The target is the DUF2634 domain-containing protein of Harryflintia acetispora, or possibly one domain of it: MDSKLKNGDHARDARGLSIPLDADGLLIQNAMIRLMVKKGSFPLNRELGSLLWRLPRDTAGANALVSGYVQEALGPLRGVQVDGASCAYAGDRLTVHVSLTLRESKKTVELGVAL

The starting binder is a 94-residue minibinder: SQRELLRRLLEKMEEIQRIVGEDKMPPVFIPYFITMVADFLKNLSPEETVKETEKFLKGLVEHFKREGVSEEKIEKAKAIMADMLEELKEYLAQ

The target site includes a helical stretch bearing Leu26, Gln29, Asn30 and Ile33. Its loops supply two nonpolar patches, Ile19 with Leu21 and Phe42 with Pro43 and Leu44, as well as the charged Arg78 and Glu104. The binder lays its second helix across this site, flanked by its first and third.

All structures and binding effects here are computed predictions, not measurements. Each mutant is compared with the reference, the best design so far, initially the starting binder. Changes always refer to binder residues.

## Mutant 1: Leu10Ile and Val28Asp

Leu10, in the binder's first helix, rests on target Ile19. Val28, in the second, rests on target Phe42. With both changes, predicted affinity decreases sharply.

Ile10 still meets Ile19, but Asp28 finds no stable partner. The binder shifts, its Pro26 reaching Phe42 while its Phe29 and Pro31 lose target Pro43 and Ile33, respectively. A carboxylate beside a nonpolar ring is a plausible cause, although the two changes are not tested separately.

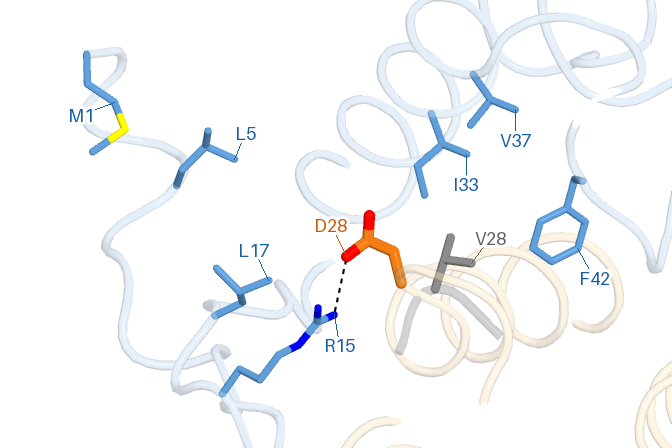
Val28Asp near target Ile33, Val37 and Phe42, with the old side chain gray, the new one orange and target residues blue. Each close-up shows one of several predicted models, with close polar atoms joined by dashes; the text goes by what most predictions agree on, which may be fewer bonds.

## Mutant 2: Pro27Ser and Thr35His

Both positions lie in the second helix. Pro27 has no lasting target contact, while Thr35 sits against target Gln29 and Asn30. This mutant is predicted to be roughly affinity-neutral.

Ser27 grazes target Leu17. His35 keeps threonine's partners, adds target Leu26 and hydrogen-bonds to Gln29. However, binder Pro31 loses Gln29 and binder Ala38 loses Leu26, so gains and losses may cancel.

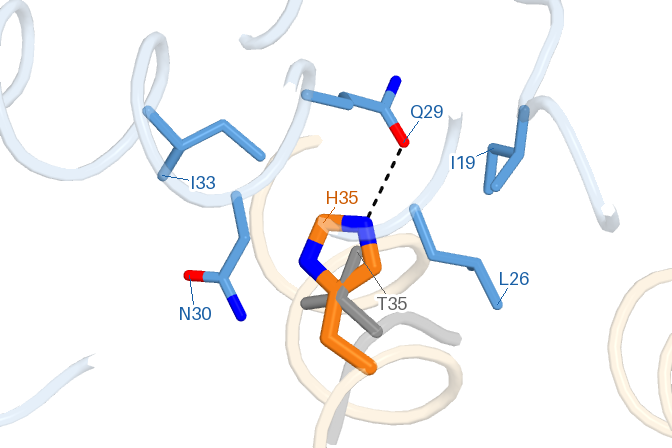
Thr35His among target Leu26, Gln29 and Asn30.

## Mutant 3: Arg3Tyr and Tyr32Leu

Arg3, in the first helix, lies on target Leu21. Tyr32, in the second, contacts target Phe42 and Leu48 and hydrogen-bonds to Asn45. The mutant should bind less avidly than the reference.

Tyr3 adds target Asp22, Leu26 and a hydrogen bond to the Ala23 backbone. Leu32 keeps the nonpolar partners and adds Ile33, but cannot bond to Asn45. Binder Leu10, Val28 and Phe29 each lose a contact. These losses probably outweigh the gains.

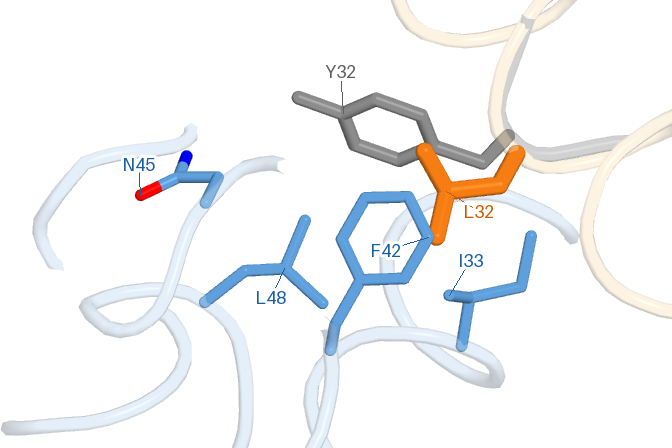
Tyr32Leu beside target Ile33, Phe42, Asn45 and Leu48.

## Mutant 4: Pro27Tyr and Phe29Tyr

Pro27 has no regular partner, whereas Phe29, also in the second helix, covers target Phe42, Pro43 and Leu44. If the binder takes on both tyrosines, its engagement will likely be about preserved.

Tyr27 reaches target Arg12 and Leu17. Tyr29 holds Phe42 and Leu44 but lets go of Pro43. Keeping an aromatic ring may be enough here, or the new contacts at 27 may offset a cost.

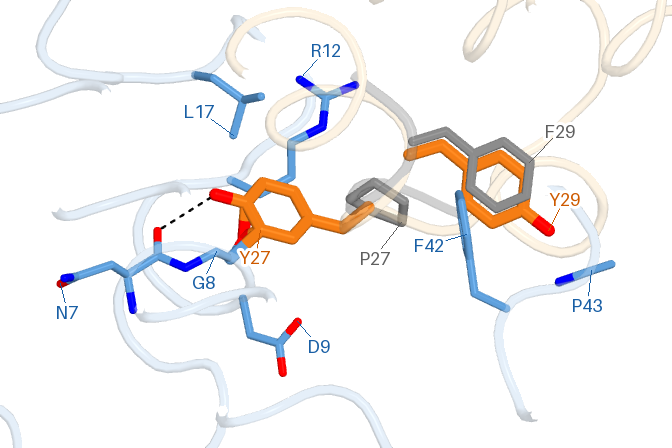
Phe29Tyr and Pro27Tyr with target Arg12, Leu17, Phe42 and Pro43.

## Mutant 5: Tyr32Leu and Ile34Lys

Tyr32 links target Phe42, Leu48 and Asn45. Ile34, on the same helix, only brushes target Leu21 and Leu26. With these changes, the binder is expected to bind far less tightly.

No reliable binding arrangement emerges. Tyr32Leu accompanies a milder decline in mutant 3, so either Tyr3 cushions it there or Lys34 adds harm here, perhaps by placing a charge near two leucines.

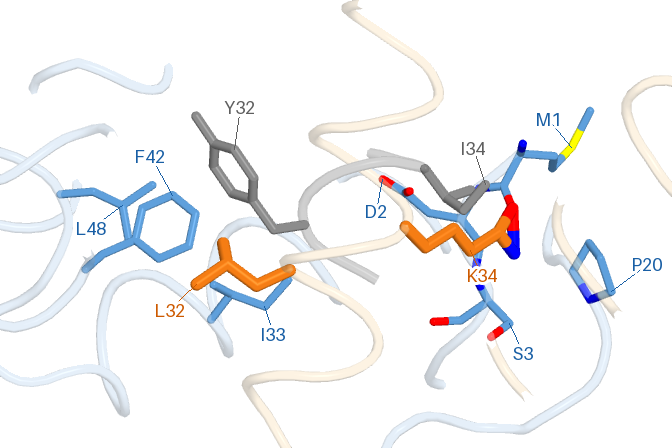
Tyr32Leu and Ile34Lys with target Pro20, Ile33, Phe42 and Leu48.

## Mutant 6: Tyr32Phe and Leu60Phe

The first change removes the hydroxyl from Tyr32, the partner of target Asn45. The second enlarges Leu60, which meets target Leu44 from the third helix. Computed affinity falls steeply relative to the reference.

Phe32 contacts target Ile33, Phe42 and Leu48, but the hydrogen bond is gone. Phe60 no longer holds Leu44, and binder Pro31 loses target Gln29. Either the missing hydroxyl or a poorly fitting ring at 60 could be responsible.

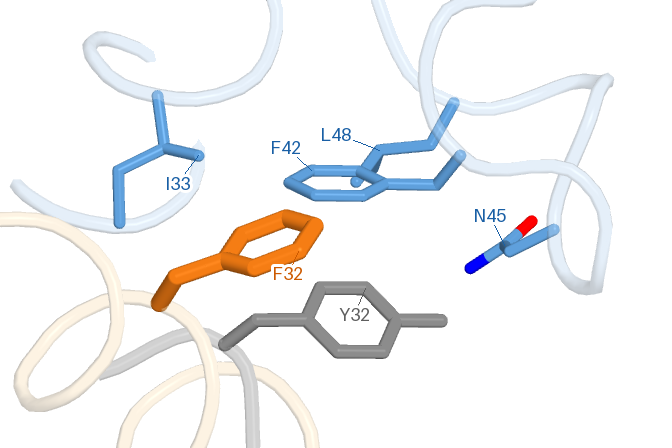
Tyr32Phe beside target Ile33, Phe42, Asn45 and Leu48.

## Mutant 7: Ile34Thr and His63Phe

Ile34 lightly touches target Leu21 and Leu26, and His63, in the third helix, leans on target Pro43. The prediction classes this mutant as affinity-reducing.

Thr34 keeps the same faint contacts, and Phe63 extends to Leu44 as well as Pro43. The contacts do not explain the decline, though threonine may support the helix less well than isoleucine.

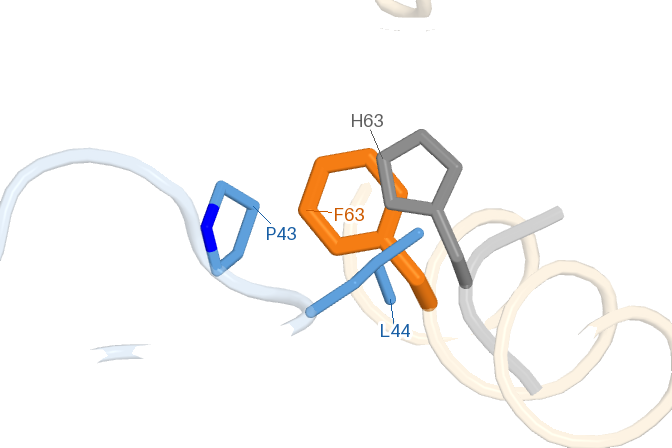
His63Phe next to target Pro43 and Leu44.

## Mutant 8: Pro26Asn and Phe29Leu

Pro26, in the loop before the second helix, makes no consistent target contact. Phe29 spans target Phe42, Pro43 and Leu44. This binder should hold the target less avidly than the reference.

Asn26 reaches Phe42, and Leu29 keeps Phe42 and Leu44. Binder Val28 gains target Ile33 and Val37, while binder Pro31 loses Ile33 and binder His63 loses Pro43. Tyr29 also gives up Pro43 with no overall decline, so the missing ring or a loosened loop seems a likelier cause.

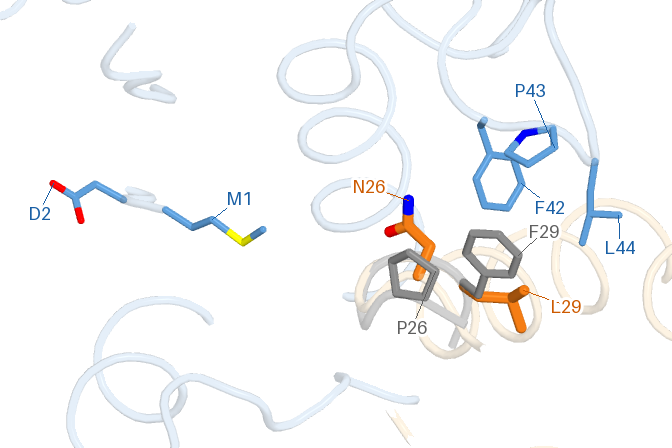
Phe29Leu and Pro26Asn near target Phe42, Pro43 and Leu44.

## Mutant 9: Leu10Trp and Pro27His

Leu10 sits on target Ile19, and Pro27 has no settled partner. With these changes, engagement will likely be impaired.

Trp10 makes no persistent contact, and His27 just skims target Arg15. Since position 27 changes without a net penalty in two other mutants, suspicion falls on tryptophan, which may be too bulky to settle against Ile19.

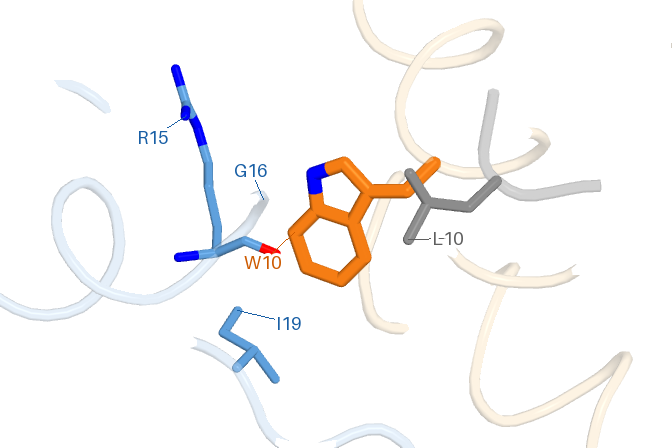
Leu10Trp near target Arg15, Gly16 and Ile19.

## Mutant 10: Pro31Thr and Ile34Phe

Pro31, in the second helix, fits against target Gln29 and Ile33, while Ile34 grazes target Leu21 and Leu26. The mutant is expected to bind less tightly.

Thr31 retains only Ile33, Phe34 merely brushes Leu26, and binder Arg3 loses Leu21. Proline's compact ring may suit the target helix better, and the extra bulk at 34 brings no new packing.

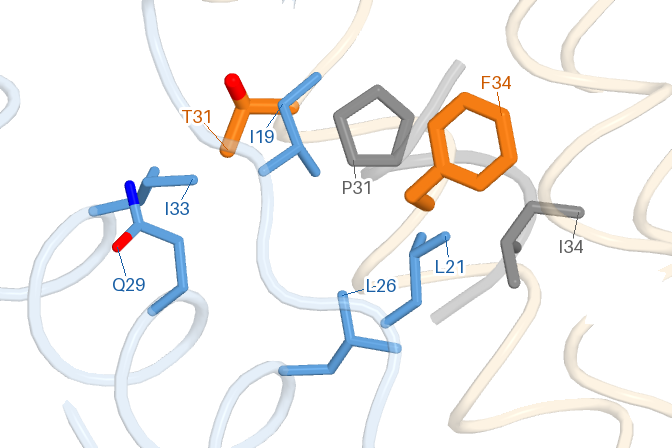
Pro31Thr and Ile34Phe with target Leu21, Leu26, Gln29 and Ile33.

## Mutant 11: Arg7Leu and Phe29Val

Arg7, in the first helix, makes glancing contact with target Leu21. Phe29 lies across target Phe42, Pro43 and Leu44. Modelled affinity decreases following these changes.

Leu7 is as peripheral as arginine. Val29 keeps Phe42 and Leu44, and binder Val28 gains target Ile33. Together with the leucine and tyrosine results, this suggests that a broad aromatic side chain covers the patch better than an aliphatic one.

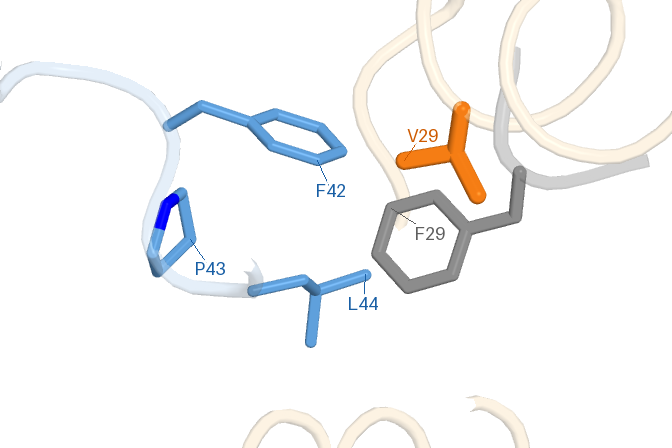
Phe29Val against target Phe42, Pro43 and Leu44.

## Mutant 12: Asp39Glu and Asn43Tyr

Further along the second helix, Asp39 forms a salt bridge with target Arg78, which Asn43 only just reaches. This mutant is predicted to be affinity-enhancing and becomes the reference, carrying both changes forward.

Glu39 lacks the salt bridge, lying loosely near target Leu27, Asn30, Leu77 and Arg78, and binder Ala38 loses target Leu26. Tyr43, however, lies against Arg78. Aromatic rings pair well with arginine's flat, charged group, which could explain the gain, though neither change is tested alone.

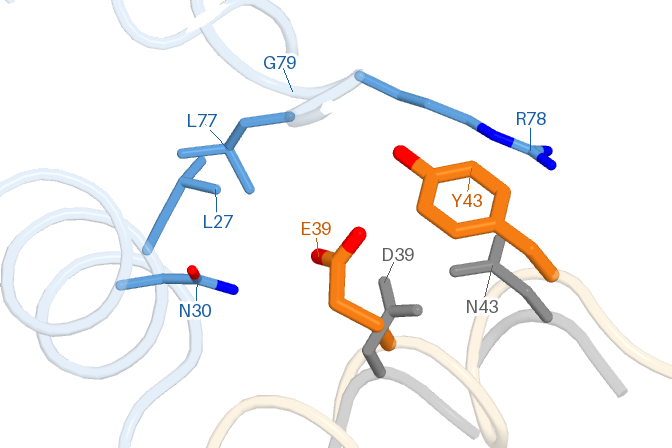
Asp39Glu and Asn43Tyr around target Leu27, Asn30, Leu77 and Arg78.

## Mutant 13: Tyr32Lys and Glu39Arg

In the new reference, Tyr32 contacts target Ile33, Phe42 and Leu48 and bonds to Asn45. Glu39 sits loosely by target Arg78. The mutant should bind much less avidly.

The complex has no dependable predicted structure. Lys32 would bring a charge into largely nonpolar surroundings, and Arg39 would face another positive charge, so both are plausible liabilities.

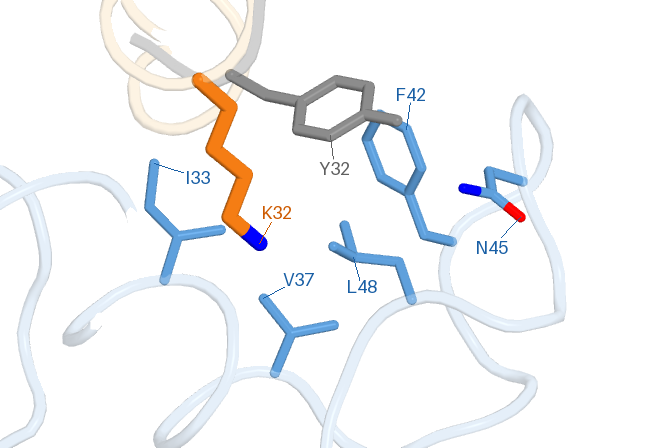
Tyr32Lys overlaid on the reference pose, with target Ile33, Phe42, Asn45 and Leu48.

## Mutant 14: Pro31Leu and Ile34Glu

Pro31 now touches target Ile19, Gln29 and Ile33, and Ile34 also rests on Ile19. If the binder takes on these changes, engagement will probably weaken.

Leu31 keeps only Gln29, adding a backbone hydrogen bond. Glu34 contacts target Leu26 and hydrogen-bonds to Gln29 and the Leu21 backbone. The first helix turns to target Pro20, with Arg3 leaving Leu21 and Leu10 leaving Ile19. The new polar bonds apparently fail to repay the lost nonpolar packing.

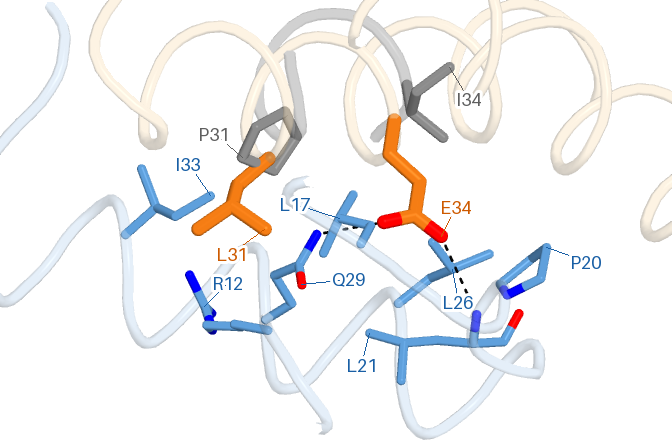
Pro31Leu and Ile34Glu among target Pro20, Leu21, Leu26, Gln29 and Ile33.

## Mutant 15: Leu10Ala and Lys42Arg

Leu10 covers target Ile19, and Lys42, in the second helix, forms a salt bridge with target Glu104. With this pair of changes, the binder is expected to bind less tightly.

Arg42 preserves the bridge, but Ala10 scarcely reaches target Ala11 and Ile19. Alanine is probably too short. Together with the isoleucine and tryptophan mutants, this suggests that leucine's size and shape both matter.

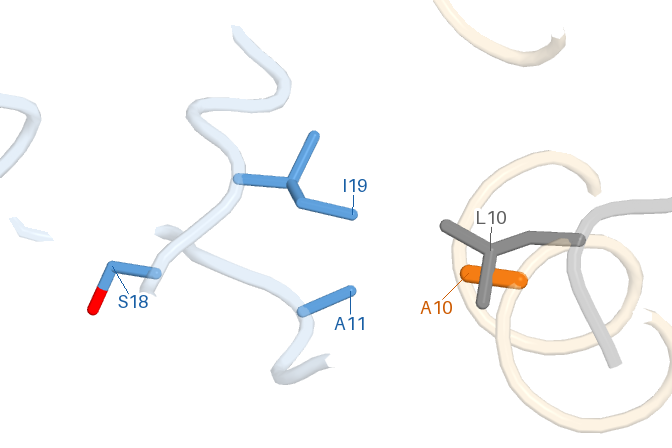
Leu10Ala near target Ala11, Ser18 and Ile19.

## Mutant 16: Leu6Ile and Glu39Leu

Leu6, in the first helix, skims target Leu21 and Leu26. Glu39 lightly touches target Leu27, Asn30, Leu77 and Arg78. Predicted affinity decreases greatly.

No trustworthy pose is found, and such faint contacts do not explain so large an effect. A negative charge near Arg78 may help even without a salt bridge, consistent with the Arg39 mutant. Isoleucine might also disturb the binder's own helix packing.

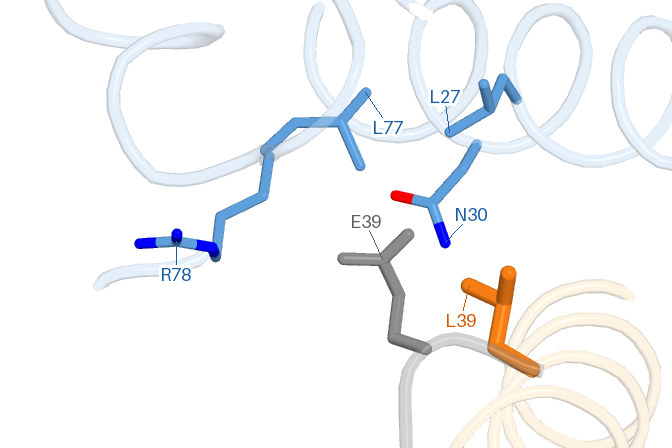
Glu39Leu with target Leu27, Asn30, Leu77 and Arg78.

## Mutant 17: Gly59Asp and His63Trp

In the third helix, Gly59 grazes target Leu44, and His63 now contacts both Pro43 and Leu44. The computed classification is affinity-enhancing, and both changes enter the reference.

Asp59 still only grazes Leu44, while Trp63 rests on Pro43 alone. Binder Arg3 gains target Asp22, Ala38 regains Leu26, and Tyr32 loses Ile33. The contacts offer no clear explanation. Tryptophan may stack well on proline, or replacing glycine may steady the helix. The Phe63 mutant cautions against assuming that any large ring helps.

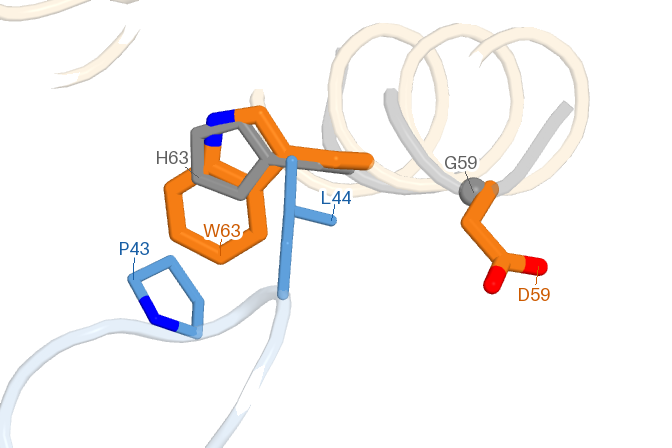
His63Trp and Gly59Asp beside target Pro43 and Leu44.

## What the predictions favor

The best design carries Asp39Glu, Asn43Tyr, Gly59Asp and His63Trp. Its interface is modelled with confidence, and it is predicted to bind far better than the starting binder.

Its sequence is: SQRELLRRLLEKMEEIQRIVGEDKMPPVFIPYFITMVAEFLKYLSPEETVKETEKFLKDLVEWFKREGVSEEKIEKAKAIMADMLEELKEYLAQ

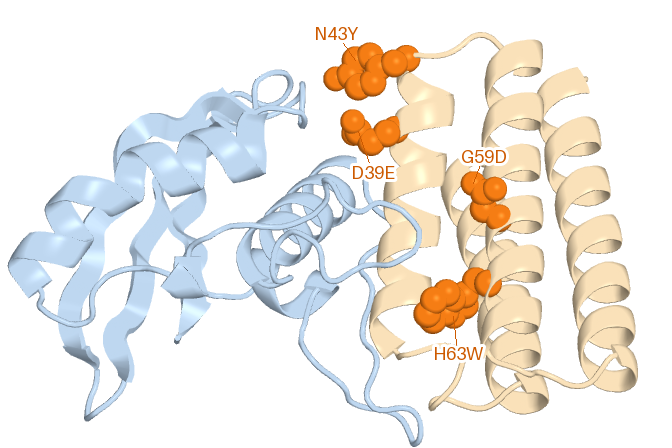
The whole final complex, with the target pale blue, the binder pale orange and side chains that differ from the start as orange spheres.

Because changes come in pairs, preferences at single positions remain inferences. The predictions favor nonpolar cover for the target's Phe42 to Leu44 loop, supplied by binder Val28, an aromatic residue at 29, Phe56, Leu60 and Trp63. They favor tyrosine at 32, with its ring on target Phe42 and Leu48 and its hydroxyl available to Asn45. Around target Ile19 and the adjoining helix, they favor Leu10, Pro31 and Ile34, with threonine or histidine at 35.

At the charged edge, the favored arrangement is an acidic residue at 39 and tyrosine at 43 near target Arg78, with a basic residue at 42 facing target Glu104. Position 27 appears comparatively permissive.

The predictions argue against charges at 28, 32 or 34, aliphatic replacements at 29, resizing Leu10 or Leu60, and removing the acid at 39. They also discourage trading established nonpolar packing for extra hydrogen bonds.